Editing a nanobody against a helix-turn-helix transcriptional regulator

The target was a helix-turn-helix transcriptional regulator from Pseudomonadota, or possibly one domain of it.

Target sequence: MKAIQLKMARAAVGLGVRELAELAGVTANTITRIENGADAKQSTLDALQAVLERDVIFLSDGETTSGGPGVRLRDKFGQGTE

Starting nanobody (VHH) sequence: EVQLVESGGGLVEAGGSLRLSCVASGLTSGIKRMAWFRQVPGQEREFVSHITRLVSYTYYADSVKGRFTISRDNAKNAMYLQMNELKPDDTAVYYCAARTSGADWKIKTEEVDFWGQGTQVTVSS

Here is the predicted structure of the unmutated complex.
């Protein structure tokens, strides 16, 4: 997971910053800093990824199309029809 | 238009157990978390527990911690509350609630987007 993907993934799963911090064993300030563009240790990114990849797939640059990194939900459970 | 339907309430002796269910229907794709509240007549709705739909995060009020367990089944659009070691003080109408926001929640009823009709739980001594 790249740092730029963090906010994408957190929004996709619907977690608050403090909730994700608790699950990943990091501080809420660490997440806020990374989402605001601060550098992150790879170990911190790995801890966050381990939580988020339960429901998110991280897409590398150009993995599915010619484009930058992104995220995709693993499943669409609970998606109602209109 | 989201509908929340609770079930599983009833009368139980102190020390007993009940399992509540809440099924969401309608435009459910925006729901990010679900919760249980309870209300005794003449009092405000009291927070019991909440759970996120993805990356399961659970949180409990201190008064129920260790006795109640919240869970979910996203394939059924359902949330459950397993209530063990029930006490007379747990007697209340239990409401299912849903939120469309993923932000950290300060446990305010004004931030709930959808409410169910409630199910009565009565614990006799």
């Amino acid at each position: 997971m790249k740092a730029i993907q963090l906010k994408m993934a957190r929004a996709a799963v619907g977690l608050g910053v403090r909730e994700l911090a608790e699950l990943a064993g990091v501080t809420a300030n660490t997440i806020t800093r990374i989402e605001n563009g601060a550098d992150a240790k790879q170990s911190t990114l790995d801890a966050l990824q381990a939580v988020l990849e339960r429901d998110v797939i991280f897409l590398s640059d150009g993995e599915t199309t010619s484009g930058g990194p992104g995220v995709r939900l693993r499943d669409k459970f609970g998606q109602g029809t209109e | 238009e989201v509908q929340l339907v609770e079930s599983g309430g009833g009368l139980v002796e102190a020390g007993g157990s009940l399992r509540l269910s809440c099924v969401a229907s309608g435009l459910t794709s925006g729901i990010k978390r679900m919760a249980w509240f309870r209300q005794v007549p003449g009092q405000e709705r009291e927070f019991v527990s909440h759970i996120t739909r993805l990356v399961s995060y659970t949180y409990y009020a201190d008064s129920v911690k260790g006795r109640f367990t919240i869970s979910r089944d996203n394939a059924k659009n359902a949330m459950y509350l397993q209530m063990n070691e029930l006490k007379p003080d747990d007697t209340a109408v239990y409401y299912c609630a849903a939120r469309t926001s993923g932000a950290d929640w300060k446990i305010k009823t004004e931030e709930v987007d959808f409410w169910g009709q409630g199910t009565q739980v009565t614990v006799s001594s």

The site covered the target's Ala11 to Leu23, where a short loop joins two helices, along with a helical patch around Asp55, the strand residue Leu73 and the tail from Phe77 to Glu82. Residues are numbered sequentially along each chain, without an antibody numbering scheme. All structures and binding outcomes here were computed rather than measured. Each variant was compared with the parent, meaning the best design up to that point.

1. H50F, in CDR2, left predicted binding essentially unchanged. The binder's His50 had only grazed the target's Glu19, whereas phenylalanine packed against it. A nonpolar ring has little to offer a carboxylate, which may be why the closer contact brought no benefit. The starting design remained the parent.

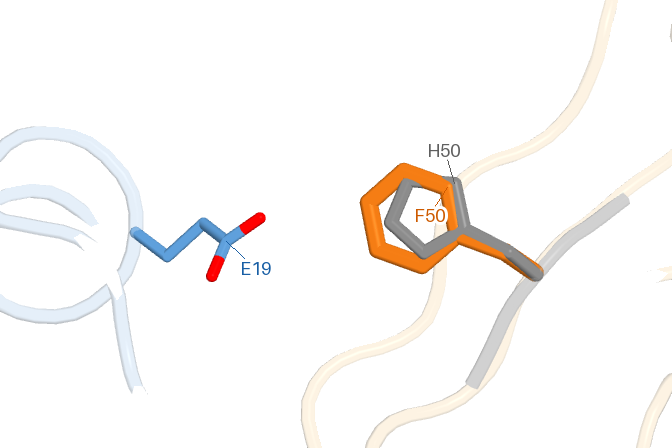
H50F beside target Glu19, with the old side chain in gray, the new one in orange and the target in blue. The close-ups each come from a single predicted structure, whose polar contacts are dashed; the text goes by what most predictions agree on, which may be fewer bonds.

2. K32A and R33Q, made together in CDR1, were predicted to be highly damaging. The binder's Lys32 had lightly touched target Ala11, Ala12 and Gly14, and its Arg33 had formed a salt bridge with Glu19. The variant could not be placed reliably on the target. Losing that charge pair is a plausible cause, but neither edit was tried alone.

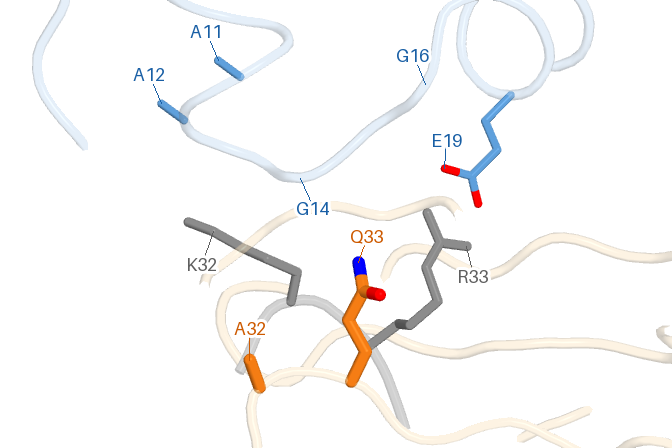
K32A and R33Q with target Ala11, Ala12, Gly14, Gly16 and Glu19.

3. W105L, in CDR3, improved predicted binding. Tryptophan had made no lasting contact, while leucine packed against target Arg18 and hydrogen-bonded to Glu19 through its backbone. Hydrogen bonds also appeared from binder His50 to target Glu19, from binder Ser56 to target Glu82, and between the backbones of binder Ala103 and target Gly16. The smaller residue may have let the loop settle against the helix. This variant became the parent.

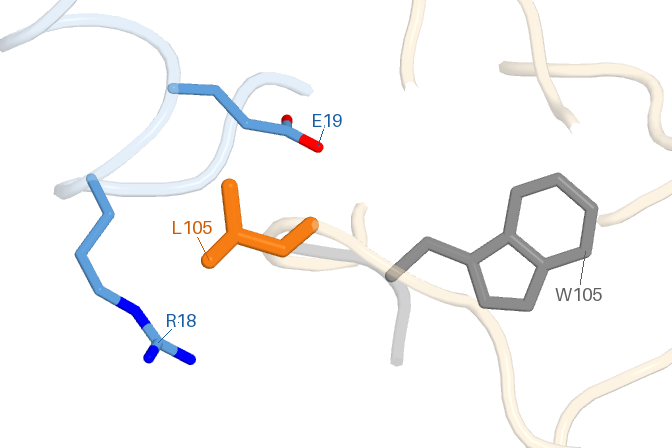
W105L next to target Arg18 and Glu19.

4. The variant combining L54V in CDR2 with D104V in CDR3 was expected to be a much weaker binder, and no dependable pose emerged. Leu54 had rested on target Val13 and Asp55. Asp104 had packed against target Gly16 and Arg18, formed a salt bridge with Arg18 and hydrogen-bonded to the backbone of Arg18 and Glu19. Valine is shorter than leucine and lacks aspartate's polar group, so either edit could have contributed.

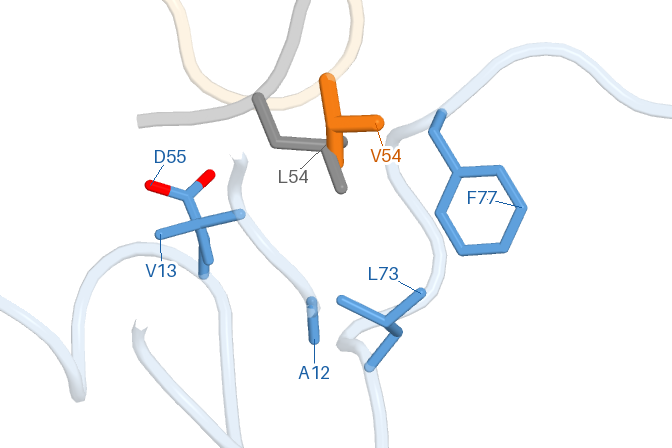
L54V among target Ala12, Val13, Asp55, Leu73 and Phe77.

5. T52L in CDR2 with A103Q in CDR3 badly underperformed the parent in silico. Thr52 had just brushed target Leu15, and Ala103 had shared a backbone hydrogen bond with target Gly16. Larger side chains may have crowded this close approach, but without a trustworthy model of the complex the cause stayed unclear.

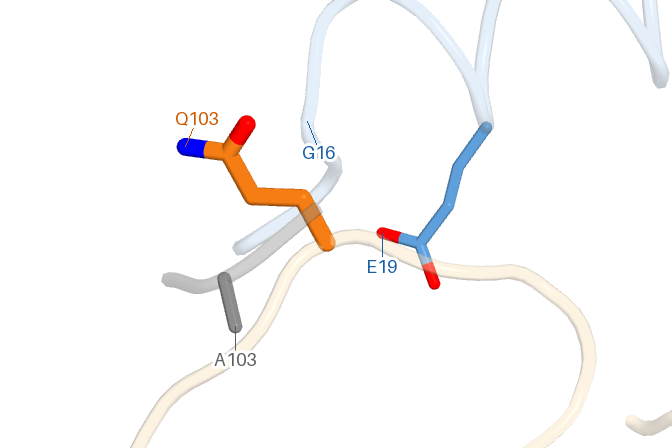
A103Q near target Gly16 and Glu19.

6. Y57N, in CDR2, sharply reduced predicted binding. The binder's Tyr57 had lain across target Glu19, Glu22 and Leu23 and hydrogen-bonded to Glu22. With asparagine, the nanobody had no well-defined pose. Asparagine can form hydrogen bonds too, but it probably lacked the reach and broad surface needed to cover this face of the helix.

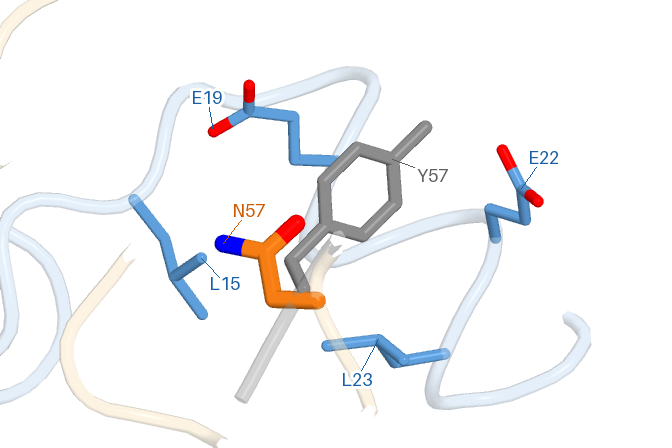
Y57N laid onto the parent's pose, with target Leu15, Glu19, Glu22 and Leu23.

7. S56L in CDR2 with S101E in CDR3 was predicted to be advantageous. Position 56 traded a hydrogen bond to target Glu82 for packing against the same residue, while position 101 made no consistent contact as either serine or glutamate. Added packing or the change in charge might have helped, but their effects could not be separated. Both edits were carried forward.

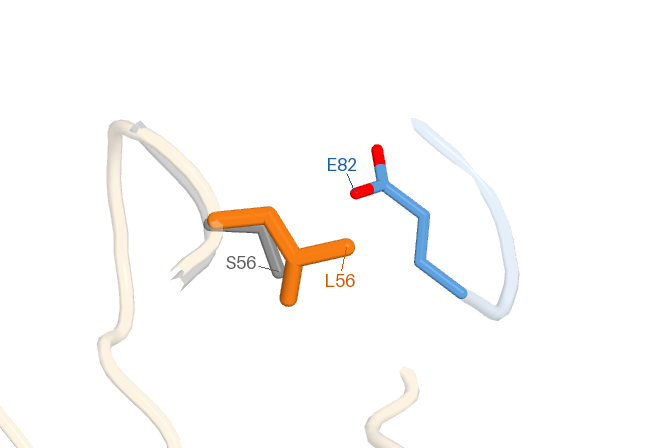
S56L beside target Glu82.

8. D104S was expected to hurt severely. Serine barely reached target Glu19, giving up aspartate's packing, its salt bridge with Arg18 and its hydrogen bonds to the target backbone. The binder's neighbouring Ala103 and Leu105 also lost their backbone hydrogen bonds, although Leu105 gained packing on Glu19. Exposed amide groups at the start of a helix suit a carboxylate, which probably made aspartate valuable despite the like charge of nearby Glu19.

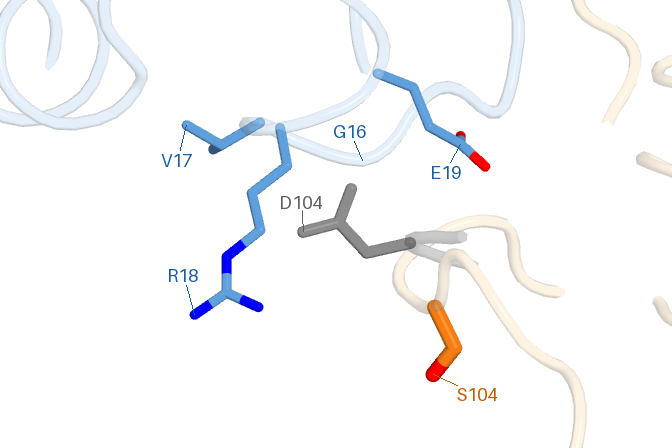
D104S with target Gly16, Val17, Arg18 and Glu19.

9. L54Y was expected to give a stronger binder. Tyrosine kept leucine's contacts with target Val13 and Asp55 and extended to Leu73 and Phe77, suggesting that the ring filled this largely hydrophobic patch more completely. The binder's framework Asp73 also came to rest on target Gly80, and its Asp104 gained a hydrogen bond from its own backbone to target Arg18. This variant became the parent.

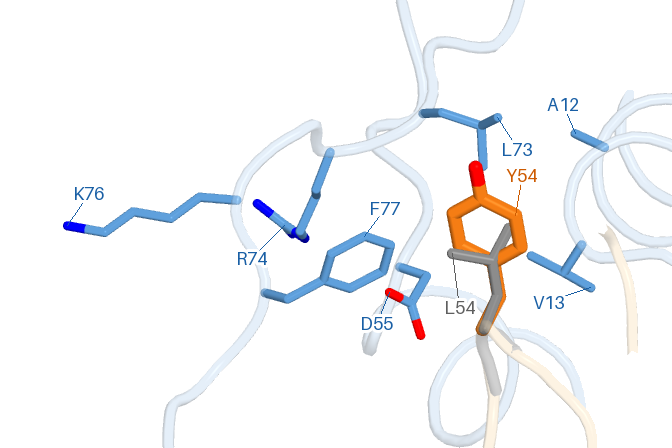
L54Y among target residues including Val13, Asp55, Leu73 and Phe77.

10. Y57K greatly reduced predicted binding. Lysine formed a salt bridge with target Glu22 but lost tyrosine's packing along the helix. Binder Tyr59 replaced His50 as a hydrogen-bond partner of target Glu19, and framework Arg72 lost its packing and backbone hydrogen bond with target Glu82. A matching charge apparently could not make up for the ring.

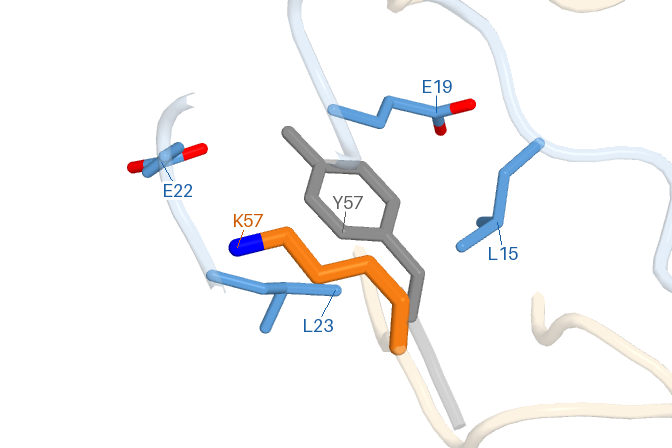
Y57K facing target Leu15, Glu19, Glu22 and Leu23.

11. Y54K was predicted to be very damaging. Lysine still touched target Val13 and Phe77 but no longer packed against Asp55 or Leu73. The contacts that binder Asp73 and Asp104 had gained with Tyr54 disappeared, and binder Lys32 shifted its hydrogen bond from the backbone of target Ala12 to that of Ala11. A slender, flexible chain probably filled the patch poorly.

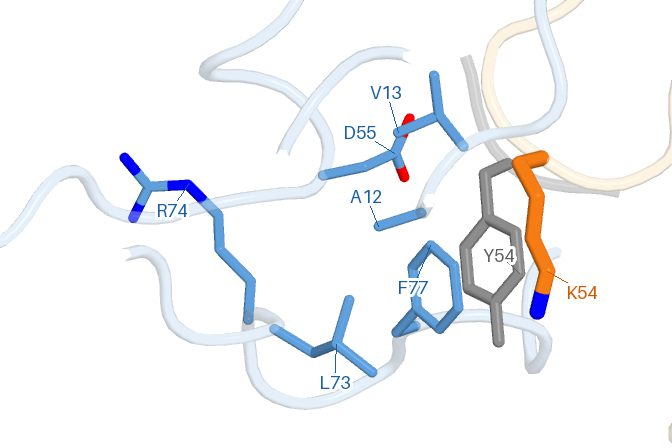
Y54K with nearby target residues, including Val13, Asp55, Leu73 and Phe77.

12. Y57R with L105E underperformed in silico by a wide margin. Arginine formed a salt bridge with target Glu22 and kept contact with Leu23, but covered less of the helix than tyrosine. Glu105 lost leucine's contacts with target Arg18 and Glu19 and put a negative charge near Glu22. Binder Arg72 also lost its salt bridge with target Glu82. Lost packing and repulsion may both have contributed.

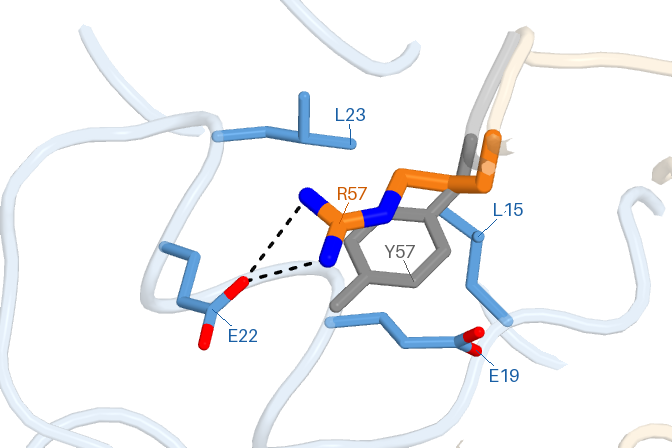
Y57R alongside target Leu15, Glu19, Glu22 and Leu23.

13. L105I was expected to give a far weaker binder. Like leucine, isoleucine packed against target Arg18 and bonded to Glu19 through its backbone, so the local contacts did not explain the result. Farther away, binder His50 lost its hydrogen bond to target Glu19, and binder Arg72 and Asp73 lost packing on the target's tail. Branching next to the backbone may have shifted how the nanobody sat.

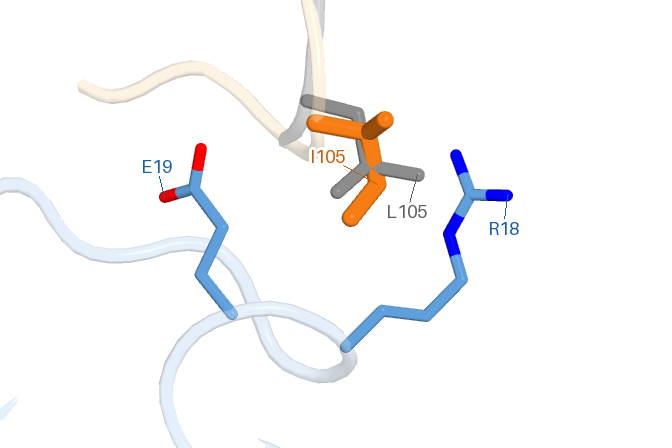
L105I next to target Arg18 and Glu19.

14. With Y54N, predicted binding was drastically reduced. Tyrosine had spanned target Val13, Asp55, Leu73 and Phe77, whereas the asparagine variant yielded no reliable complex. A short polar side chain was probably a poor match for this broad, mostly nonpolar surface.

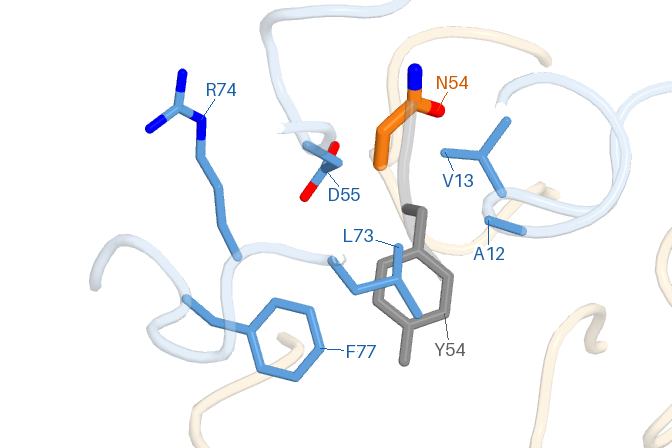
Y54N laid onto the parent's pose, with target residues including Val13, Asp55, Leu73 and Phe77.

15. Y54R was expected to hurt, though less than lysine or asparagine at that position. Arginine kept tyrosine's packing partners and added a salt bridge with target Asp55 and a hydrogen bond to the backbone of target Arg74. Binder Lys32 lost its packing on target Gly14. The cost of partly burying and ordering a flexible, charged chain may have outweighed the new bonds, and Tyr54 was retained.

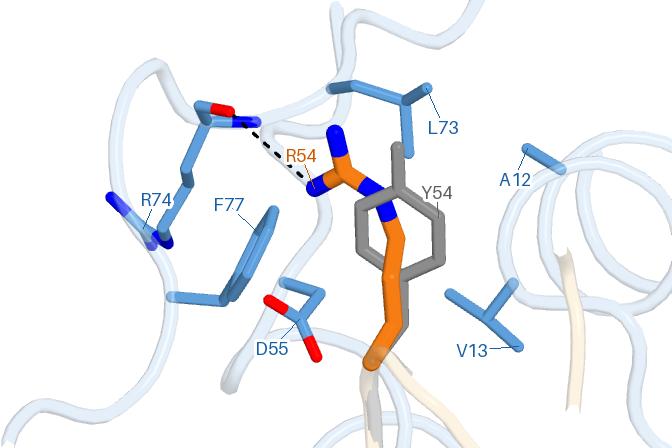
Y54R among target residues including Val13, Asp55, Leu73, Arg74 and Phe77.

16. H50R was predicted to be severely damaging. In this parent, His50 hydrogen-bonded to target Glu19. Arginine could in principle pair with that glutamate, but the variant had no convincing pose. Since phenylalanine had been tolerated in the starting design, the trouble may have been arginine's length, or a second positive charge where binder Arg33 already engaged Glu19.

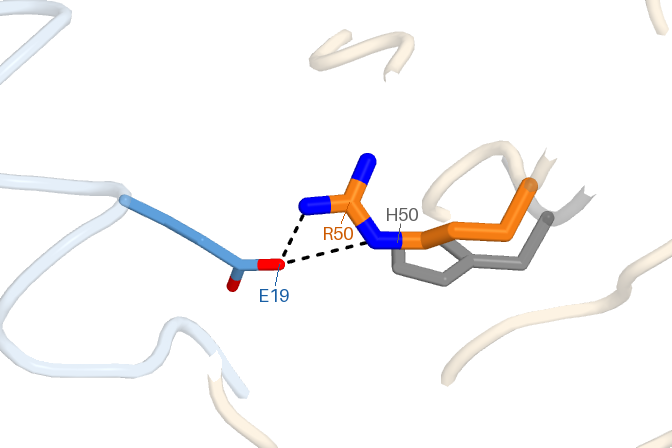
H50R beside target Glu19.

17. I51F in CDR2 with D104E strongly underperformed in silico. Ile51 had skimmed target Glu82, and phenylalanine made no stable contact. Glu104 still touched target Gly16 and hydrogen-bonded to the backbone, now at Val17 and Arg18, but lost the salt bridge and packing with Arg18. Binder His50 also lost its bond to target Glu19. Glutamate's extra carbon may have misplaced the carboxylate, though I51F could share the blame.

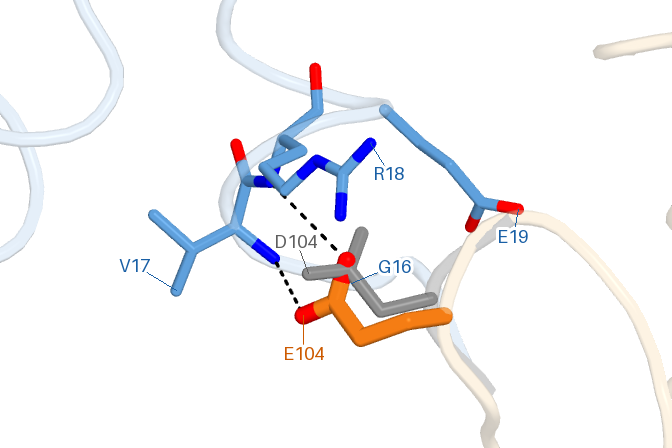
D104E with target Gly16, Val17, Arg18 and Glu19.

18. Y57T reduced predicted binding by a large margin. Threonine kept contact with target Leu23 but not with Glu19 or Glu22. Binder Ala103 gained a backbone hydrogen bond with target Gly14, while binder Arg72 and Asp73 lost contacts with the tail. Again, a small side chain seemed unable to replace tyrosine's coverage.

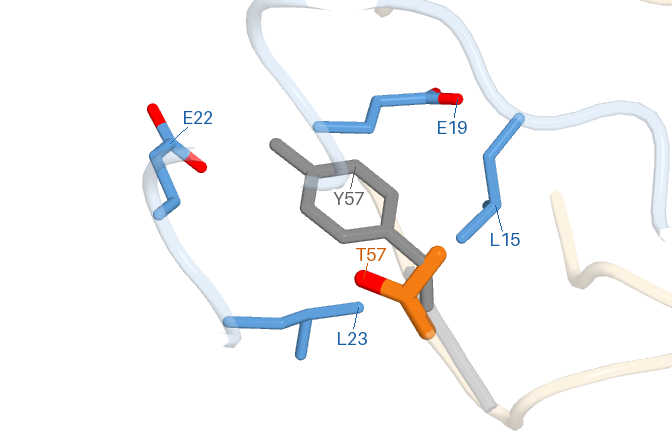
Y57T facing target Leu15, Glu19, Glu22 and Leu23.

19. H50R with Y57A was expected to be a much weaker binder. The edits removed both the histidine that bonded to target Glu19 and the ring that lay along the helix, and the complex could not be modelled with confidence. H50R had been very damaging alone, so this variant said little about alanine itself.

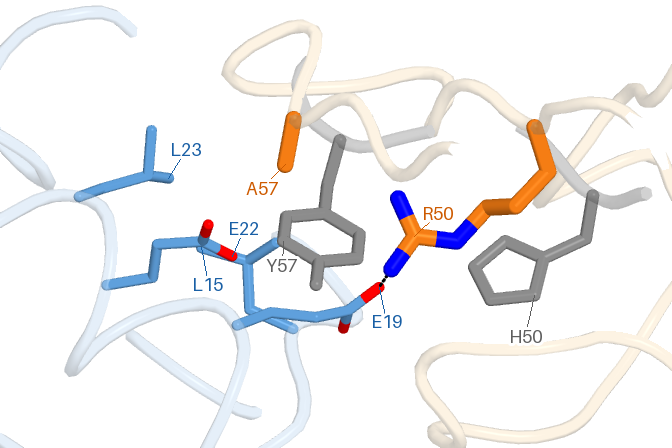
H50R and Y57A with target Leu15, Glu19, Glu22 and Leu23.

The best design overall was variant 9, carrying L54Y, S56L, S101E and W105L. It far outperformed the starting nanobody in silico, and its interface was predicted with confidence.

Final sequence: EVQLVESGGGLVEAGGSLRLSCVASGLTSGIKRMAWFRQVPGQEREFVSHITRYVLYTYYADSVKGRFTISRDNAKNAMYLQMNELKPDDTAVYYCAARTEGADLKIKTEEVDFWGQGTQVTVSS

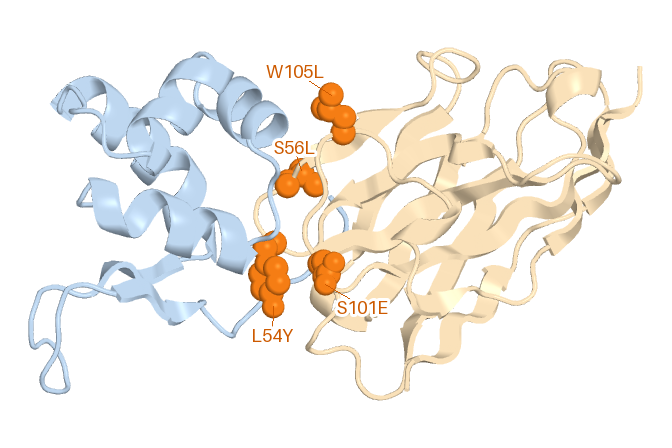
The whole final complex, with the target in pale blue, the binder in pale orange and the side chains that differ from the start as orange spheres.

Against this target, the predictions favored tyrosines at binder positions 54 and 57. Tyr54 covered the patch formed by target Val13, Asp55, Leu73 and Phe77, while Tyr57 lay along Glu19, Glu22 and Leu23 and hydrogen-bonded to Glu22. In CDR3 they favored aspartate at 104, to engage target Arg18 and the backbone at the start of its helix, and leucine at 105 over tryptophan or isoleucine. Binder position 50 accepted a compact ring, with histidine able to bond to target Glu19. The favored design also kept the salt bridge from binder Arg33 to Glu19 and the framework contacts with the target's tail, though no variant isolated their value, or that of Leu56 or Glu101.

The predictions argued against small polar residues at 54 or 57, serine at 104 and arginine at 50. They also argued against trading either tyrosine for a positive charge simply because acidic target residues lay nearby: even where a new salt bridge formed, predicted binding was better with the ring.